User: The target is a bacterial carbonic anhydrase.

Target sequence: MQYESKLPYHTKRMHAAAIYCSDGRVCEQYDDFLQHGLKLPRYDRVALPGGPACLAGYSQARLEEAGVIDELKFLVDAHGLQRIVLIQHEDCAFYTSRLAAGTTSLEQLQKADLVRAAYAIRHAMKMDTIDAFFARRTEQGVLFEPVELE

Starting minibinder sequence: GKETIEEKLEKFKEKYGIDYVYDEEKGIVVLKLEKGRKLTKELIKEIVKLAKSLSEEEVDVYLSYESSDEVYEFIKKQ

The two are predicted to dock like this:
Amino acid sequence: MQYESKLPYHTKRMHAAAIYCSDGRVCEQYDDFLQHGLKLPRYDRVALPGGPACLAGYSQARLEEAGVIDELKFLVDAHGLQRIVLIQHEDCAFYTSRLAAGTTSLEQLQKADLVRAAYAIRHAMKMDTIDAFFARRTEQGVLFEPVELE
Amino acid sequence: GKETIEEKLEKFKEKYGIDYVYDEEKGIVVLKLEKGRKLTKELIKEIVKLAKSLSEEEVDVYLSYESSDEVYEFIKKQ
């Protein structure tokens, strides 16, 4: 079977990447937020379990950190990457299952890990802009809240 | 008068109650996090400062929620 997407192809890059969890329950909401909320009609997608949590220095994710850092460096060189958007999301299996953190302050930990991930990126490469958000379920949908990185 | 890596780690442990494993030969520190411990934004900033200071002496700092045996196995594989 062949399938042709009717959406137009665009050759011009936006020089931005987003790093977020590969949890399929929120994939449409990530695109909606990035395209319409942040005005990034296109972006490089870096999606894996836990998203930016892999950049927070956990020994349990050392291979993922190394791999993602290497790929981001490639995108800087090959795509002229100037902006990275980091997104954590509520109810993330990376924290509850892989790390098995057990903390009652999980959201606060996830937000703090965005700060650590941003530090890891700035330590490894030049990046003009790093923004961070926390995605929370609401009765109406998904709310993306900015997280201060300082 | 330069503070040693061990002195920095012991001060950090005394102030924040976070234990560590340090392998001097491999240049690796693992900060052992207790499951359920609250990690405030301010504590995370102090962890980052410690990691930066140790990185200047070619010591890599990791975090782990795993048992001591699992941490030792992690270090062994490096």

Reply: All structures and binding effects here are computational predictions, not experimental measurements.

User: What happens on changing the binder's glutamate 66 to threonine?

Reply: Predicted affinity decreases sharply. In the starting design, our baseline, Glu66 sits in a loop and rests against the target's Gln60. Threonine is shorter, branched and uncharged, so it may not reach that partner, although the mutant has no reliable bound structure to confirm this.

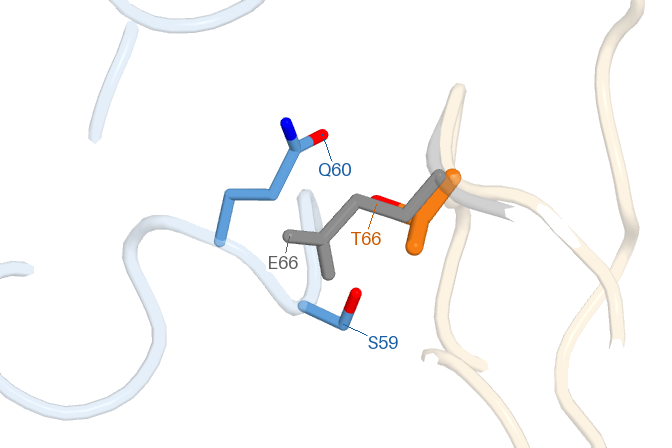
Glutamate 66 to threonine is overlaid near target Ser59 and Gln60, with the old side chain gray, the new one orange and target residues blue. Only one of the repeated predictions is pictured each time, with dashes for its possible hydrogen bonds; some don't hold up in repeat predictions, and the text doesn't count them.

User: What about lysine 45 to glutamate?

Reply: This gives a large decrease in predicted affinity. Lys45, on the binder's second helix, only grazes the target's Glu150. The mutant cannot be placed with confidence, but putting a negative charge near another carboxylate plausibly causes repulsion.

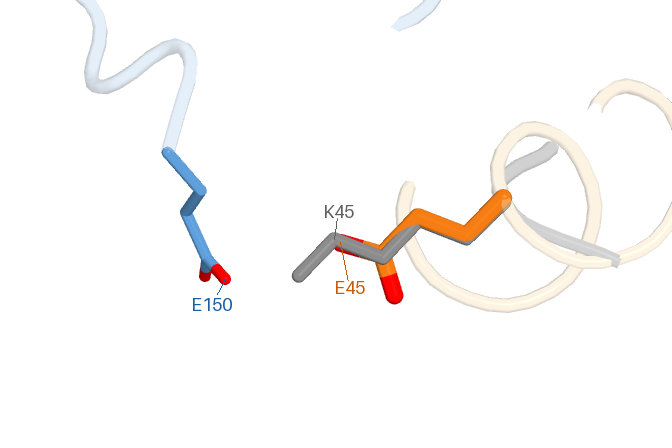
Lysine 45 to glutamate is overlaid beside target Glu150.

User: Suppose we combine lysine 41 to tyrosine, lysine 52 to leucine and phenylalanine 74 to lysine.

Reply: Predicted affinity falls steeply. The binder's Lys41 skims target Gln108 and Glu148, and its Lys52 skims target Tyr119, while Phe74, on its third helix, lies against target Ser59 and Arg62. Trading that ring for a positive charge beside an arginine looks unfavorable, but the mutant's binding mode is uncertain and the three effects cannot be separated.

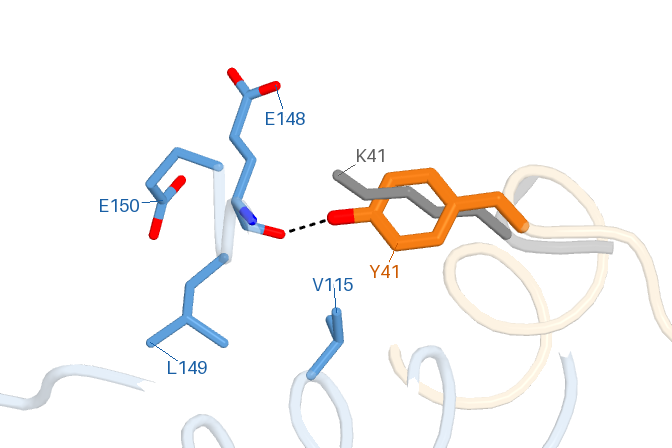
Lysine 41 to tyrosine is shown with target Val115, Glu148, Leu149 and Glu150.

User: And isoleucine 44 to leucine with lysine 52 to glutamate and phenylalanine 74 to leucine?

Reply: Together they greatly decrease predicted affinity, leaving no dependable complex. In the baseline, Ile44 on the binder's second helix meets target Ala112. The mutant reshapes that side chain, reverses a charge near target Tyr119 and removes the aromatic face beside target Ser59 and Arg62. No single substitution can be blamed.

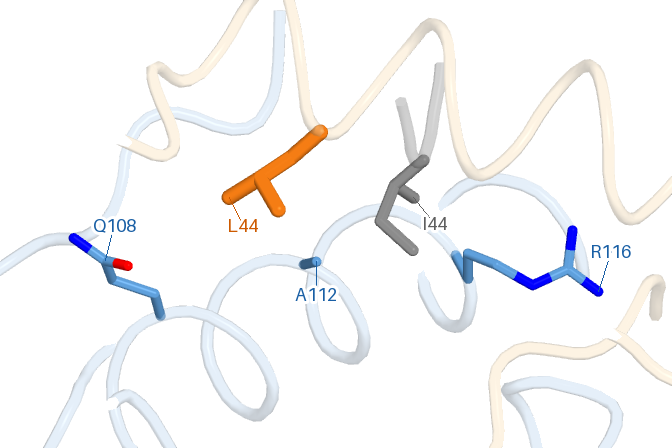
Isoleucine 44 to leucine appears with target Gln108, Ala112 and Arg116.

User: How does glutamate 66 to alanine fare?

Reply: Predicted affinity is much lower, and the binder's placement becomes uncertain. A lone methyl group offers little to replace glutamate's contact with target Gln60. Since threonine also does poorly, this position may need glutamate's length, its charge or both.

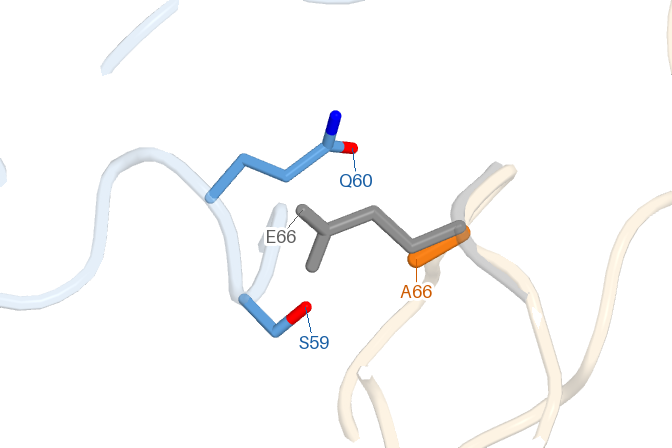
Glutamate 66 to alanine is superimposed near target Ser59 and Gln60.

User: What does tyrosine 62 to phenylalanine do?

Reply: It decreases predicted affinity markedly. Tyr62, on the binder's third strand, leans on target Ser59 and Arg62. Phenylalanine keeps the ring and loses only the hydroxyl, yet no convincing complex results. That hydroxyl has no modelled hydrogen bond to the target, so the contacts do not explain the loss.

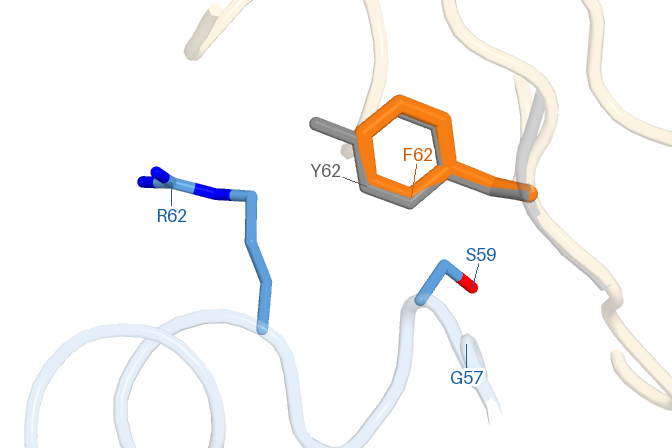
Tyrosine 62 to phenylalanine is overlaid with target Gly57, Ser59 and Arg62.

User: And tyrosine 65 to valine?

Reply: Predicted affinity drops far below the baseline. The binder's loop residue Tyr65 nestles against target Tyr58, Leu99 and Ala101, while its backbone hydrogen bonds to target Gln60. Valine is probably too small to span this largely hydrophobic patch, though its own contacts are unresolved.

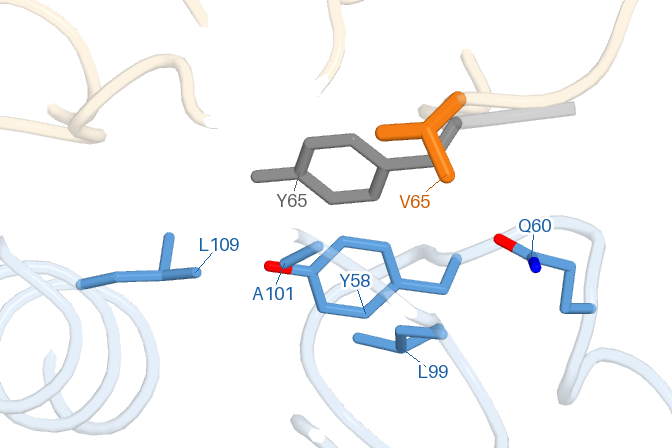
Tyrosine 65 to valine is overlaid among target Tyr58, Gln60, Leu99, Ala101 and Leu109.

User: What about lysine 45 to serine?

Reply: Predicted affinity increases, and this mutant becomes the baseline. Lysine's glancing contact with target Glu150 goes, and serine has no consistent partner on the target. Elsewhere, binder Ser55 gains a hydrogen bond to target Tyr119, while binder Tyr62 loses its packing against target Ser59 and Arg62. The benefit therefore seems indirect: a small neutral residue may let the helix settle differently, without the repulsion suspected for glutamate.

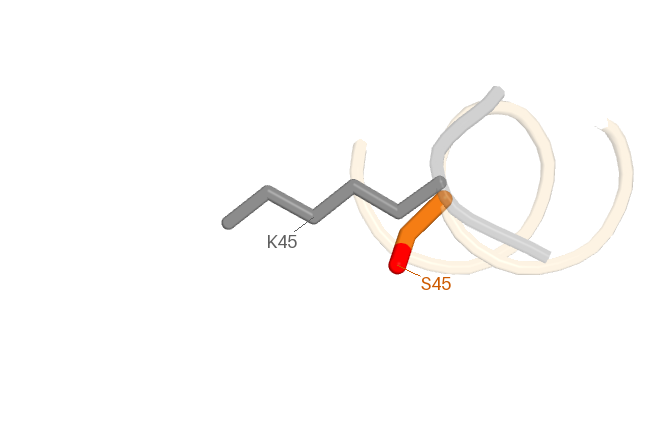
Lysine 45 to serine is shown as an overlay, with no target residue near enough to draw.

User: Now take isoleucine 44 to leucine, leucine 63 to glutamine and tyrosine 72 to aspartate.

Reply: The decrease in predicted affinity is large, with no trustworthy bound arrangement. In the baseline, binder Ile44 touches target Gln108 and Ala112. Leu63, on the binder's third strand, forms backbone hydrogen bonds with target Gly57 and Ser59 and lies against target Tyr58 and Arg116. Binder Tyr72 has no lasting target contact, so aspartate there might act by disturbing the third helix, but this mutant alone cannot identify the cause.

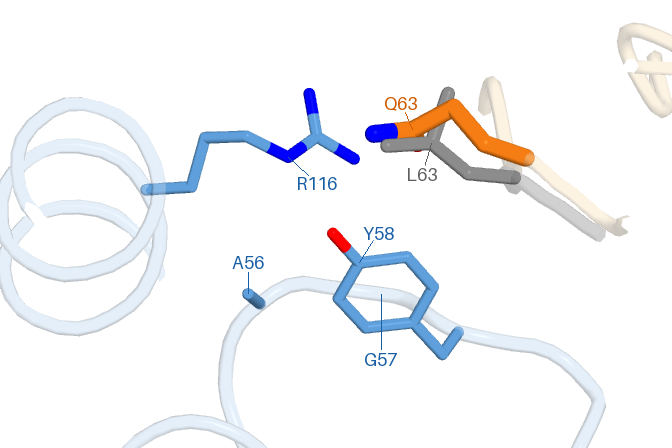
Leucine 63 to glutamine is superimposed near target Ala56, Gly57, Tyr58 and Arg116.

User: How about glutamine 78 to aspartate?

Reply: Predicted affinity decreases strongly. Gln78, the binder's last residue, hydrogen bonds to target Arg62. Aspartate might seem a natural partner for arginine, but it is one carbon shorter and may not reach. That remains a guess, because the mutant's position on the target is unclear.

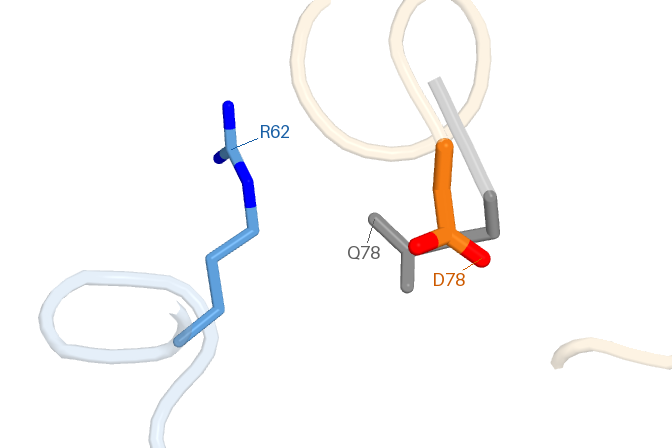
Glutamine 78 to aspartate is shown beside target Arg62.

User: What follows from arginine 37 to serine?

Reply: A steep decrease in predicted affinity follows, and no clear complex emerges. Binder Arg37 hydrogen bonds to target Thr103 through its backbone, which serine could also do. The contact alone does not explain the result, though the side chain may help shape its loop.

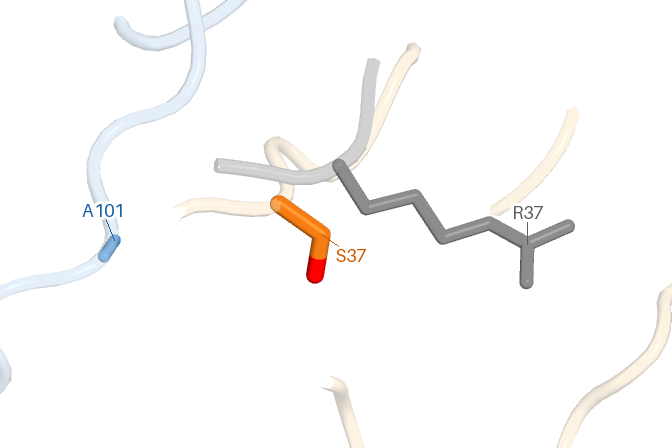
Arginine 37 to serine is overlaid near target Ala101.

User: Consider lysine 38 to leucine, leucine 39 to methionine and lysine 41 to tyrosine.

Reply: Predicted affinity falls substantially. Binder Lys38 only brushes target Thr103, Thr104 and Ser105, as binder Lys41 does target Gln108. The binder's loop residue Leu39 is more engaged, fitting against target Thr103 and Leu109 with a backbone hydrogen bond to target Ser105. Flexible methionine may fit less snugly, but with three substitutions and no reliable structure, the cause stays open.

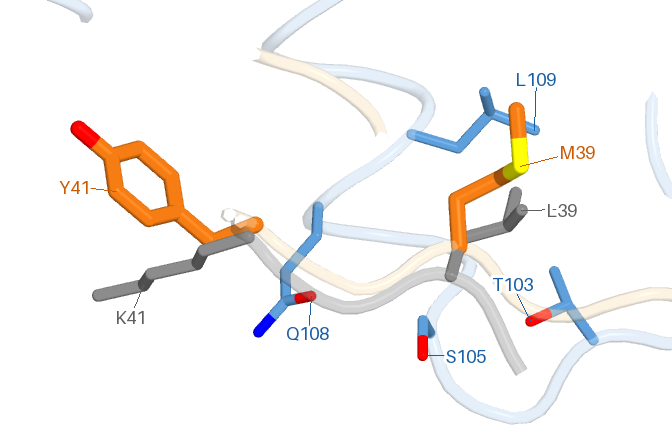
Leucine 39 to methionine and lysine 41 to tyrosine are overlaid with target Thr103, Ser105, Gln108 and Leu109.

User: What about glycine 36 to glutamine, serine 55 to glutamate and tyrosine 65 to histidine?

Reply: This mutant has far lower predicted affinity and no well-defined placement. In the baseline, binder Gly36 bonds backbone to backbone with target Ala101, binder Ser55 hydrogen bonds to target Tyr119, and binder Tyr65 covers target Leu99 and Ala101. Restricting the loop's backbone, replacing a short hydroxyl with a longer acid, or using a smaller, more polar ring could each contribute.

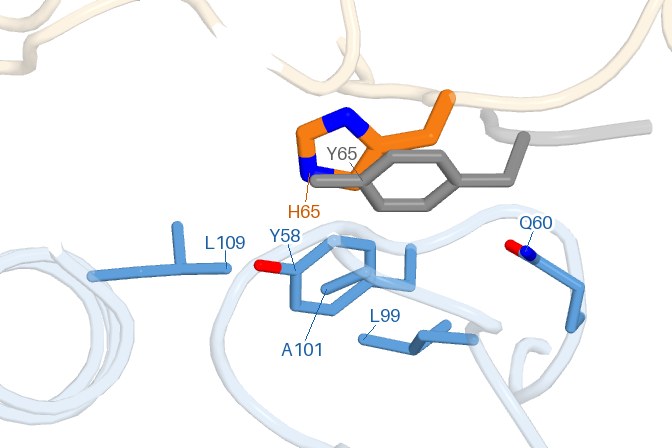
Tyrosine 65 to histidine appears among target Tyr58, Gln60, Leu99, Ala101 and Leu109.

User: And isoleucine 44 to leucine, leucine 63 to glutamine and serine 68 to aspartate?

Reply: Predicted affinity increases greatly, and all three substitutions join Ser45 in the baseline. Binder Leu44 keeps isoleucine's contacts with target Gln108 and Ala112 and also reaches target Leu109. Binder Gln63 retains the backbone bonds to target Gly57 and Ser59 and the packing against target Tyr58, but hydrogen bonds to target Arg116 where leucine only rested against it. An amide oxygen is a good acceptor for arginine. Binder Asp68 makes no persistent target contact, while binder Lys52 now settles against target Tyr119.

The earlier mutant with both Leu44 and Gln63 carries Asp72 instead of Asp68. This suggests that Asp72 is harmful, Asp68 is helpful, or both, and no one substitution can take the credit here.

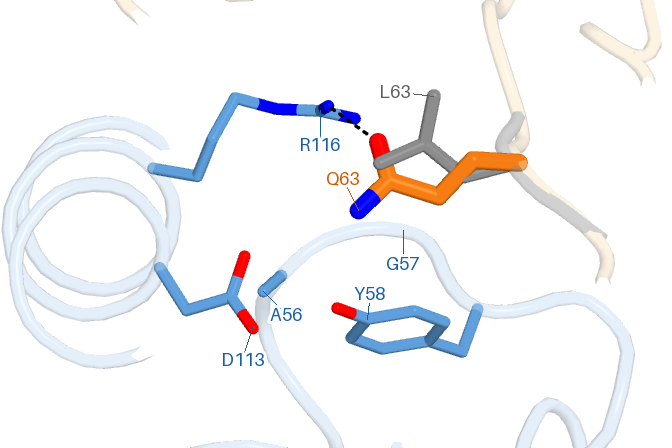
Leucine 63 to glutamine is shown with target Ala56, Gly57, Tyr58, Asp113 and Arg116.

User: What does lysine 41 to asparagine do?

Reply: It sharply decreases predicted affinity. The backbone of binder Lys41 hydrogen bonds to target Gln108 in the baseline, whereas the mutant's contacts cannot be assigned. Asparagine is less comfortable within helices and may distort the start of the second helix, displacing that backbone.

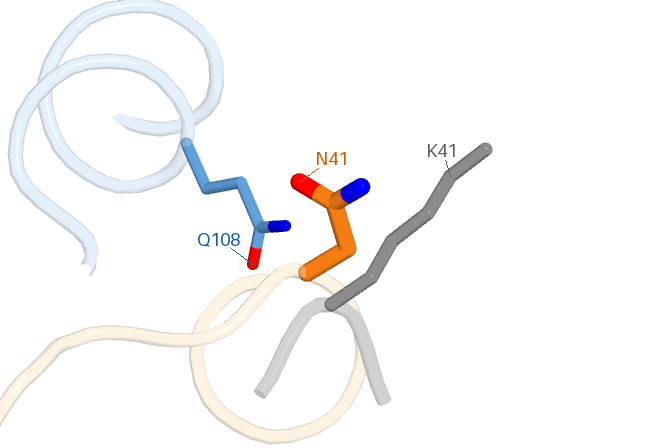
Lysine 41 to asparagine is superimposed beside target Gln108.

User: How do glycine 36 to glutamate, lysine 52 to glutamate and serine 64 to alanine fare together?

Reply: Predicted affinity drops heavily, and the binding mode is uncertain. Alanine lacks the hydroxyl with which binder Ser64 bonds to target Ser59. The glutamates may also upset binder Gly36's backbone bond to target Ala101 and binder Lys52's packing against target Tyr119. Their separate costs are unknown.

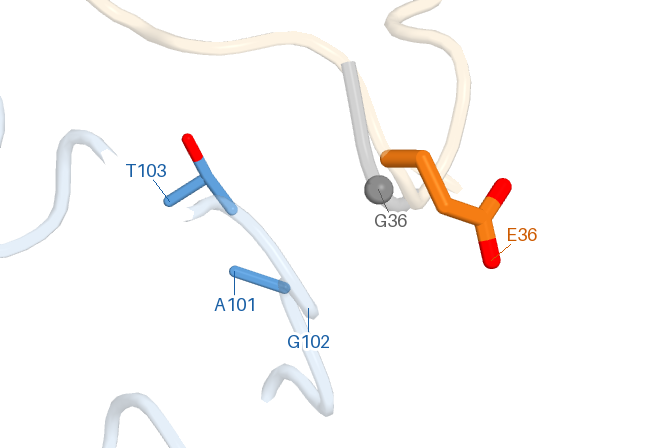
Glycine 36 to glutamate is overlaid near target Ala101, Gly102 and Thr103.

User: What about tyrosine 65 to isoleucine?

Reply: There is a large decrease in predicted affinity. Tyrosine contacts target Tyr58, Gln60, Leu99 and Ala101, but isoleucine keeps only Leu99. Another binder loop also loses its hold: Lys35, Gly36 and Arg37 give up their contacts with target Ala100, Ala101 and Thr103, respectively. Together with the valine result, this suggests that hydrophobicity alone is insufficient, and that the large ring both fills the patch and supports that loop.

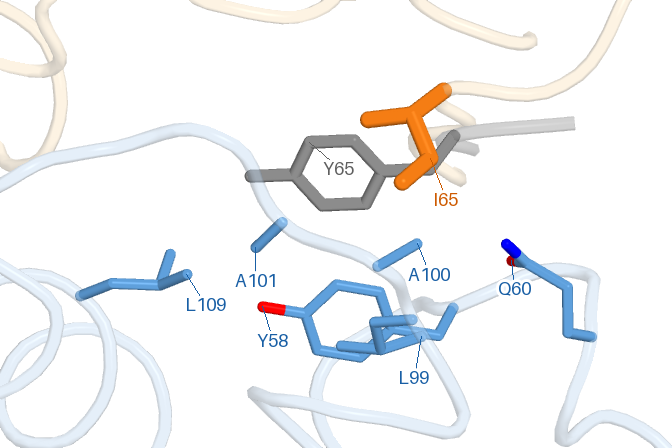
Tyrosine 65 to isoleucine appears with target Tyr58, Gln60, Leu99, Ala100, Ala101 and Leu109.

User: And lysine 38 to serine, valine 61 to tyrosine and glutamine 78 to leucine?

Reply: Predicted affinity decreases by a wide margin, with no credible complex. In the baseline, binder Lys38 only skims the target loop from Thr103 to Ser105, and binder Val61 bonds through its backbone to target Arg116. Tyrosine might crowd that strand, and leucine cannot reproduce the hydrogen bond from binder Gln78 to target Arg62. Neither explanation is isolated here.

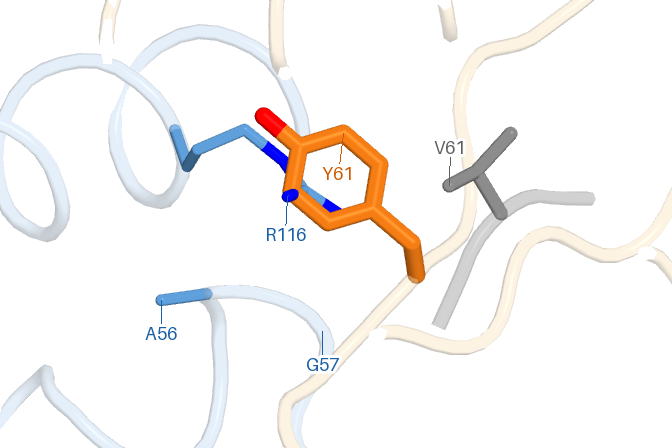
Valine 61 to tyrosine is overlaid with target Ala56, Gly57 and Arg116.

User: Which design is best overall?

Reply: It carries isoleucine 44 to leucine, lysine 45 to serine, leucine 63 to glutamine and serine 68 to aspartate, and its predicted affinity is far above the starting design's.

Final sequence: GKETIEEKLEKFKEKYGIDYVYDEEKGIVVLKLEKGRKLTKELLSEIVKLAKSLSEEEVDVYQSYESDDEVYEFIKKQ

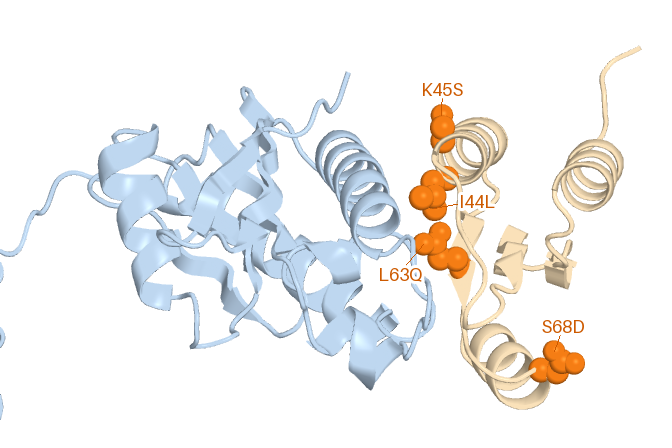
The whole final complex shows the target in pale blue and the binder in pale orange, with side chains that differ from the start as orange spheres.

User: What does this target want from a binder?

Reply: The predictions favor a binder strand that pairs with the backbone of target Gly57 and Ser59. Along it, they favor Tyr62, an amide at 63 facing target Arg116 and a small hydroxyl at 64. Just beyond, they prefer a large aromatic Tyr65 over target Tyr58, Leu99 and Ala101, and a long acidic Glu66 beside target Gln60.

The binder loop holding Gly36, Arg37 and Leu39 adds backbone hydrogen bonds along target Ala101 to Ser105. Against the target helix from Gln108 to Tyr119, the favored binder offers aliphatic Leu44 and Val48, flanked by Lys41 and Lys52. Target Arg62 is met by the binder's aromatic Phe74 and polar Gln78. Neutral serine is preferred at binder position 45, while Leu44, Gln63 and Asp68 are supported only as a set.

In the binder, the predictions argue against smaller side chains at 37, 41, 65 and 66, acids at 45 and 78, and removing the hydroxyl of Tyr62. Even a residue that meets the target only through its backbone may not be free to change.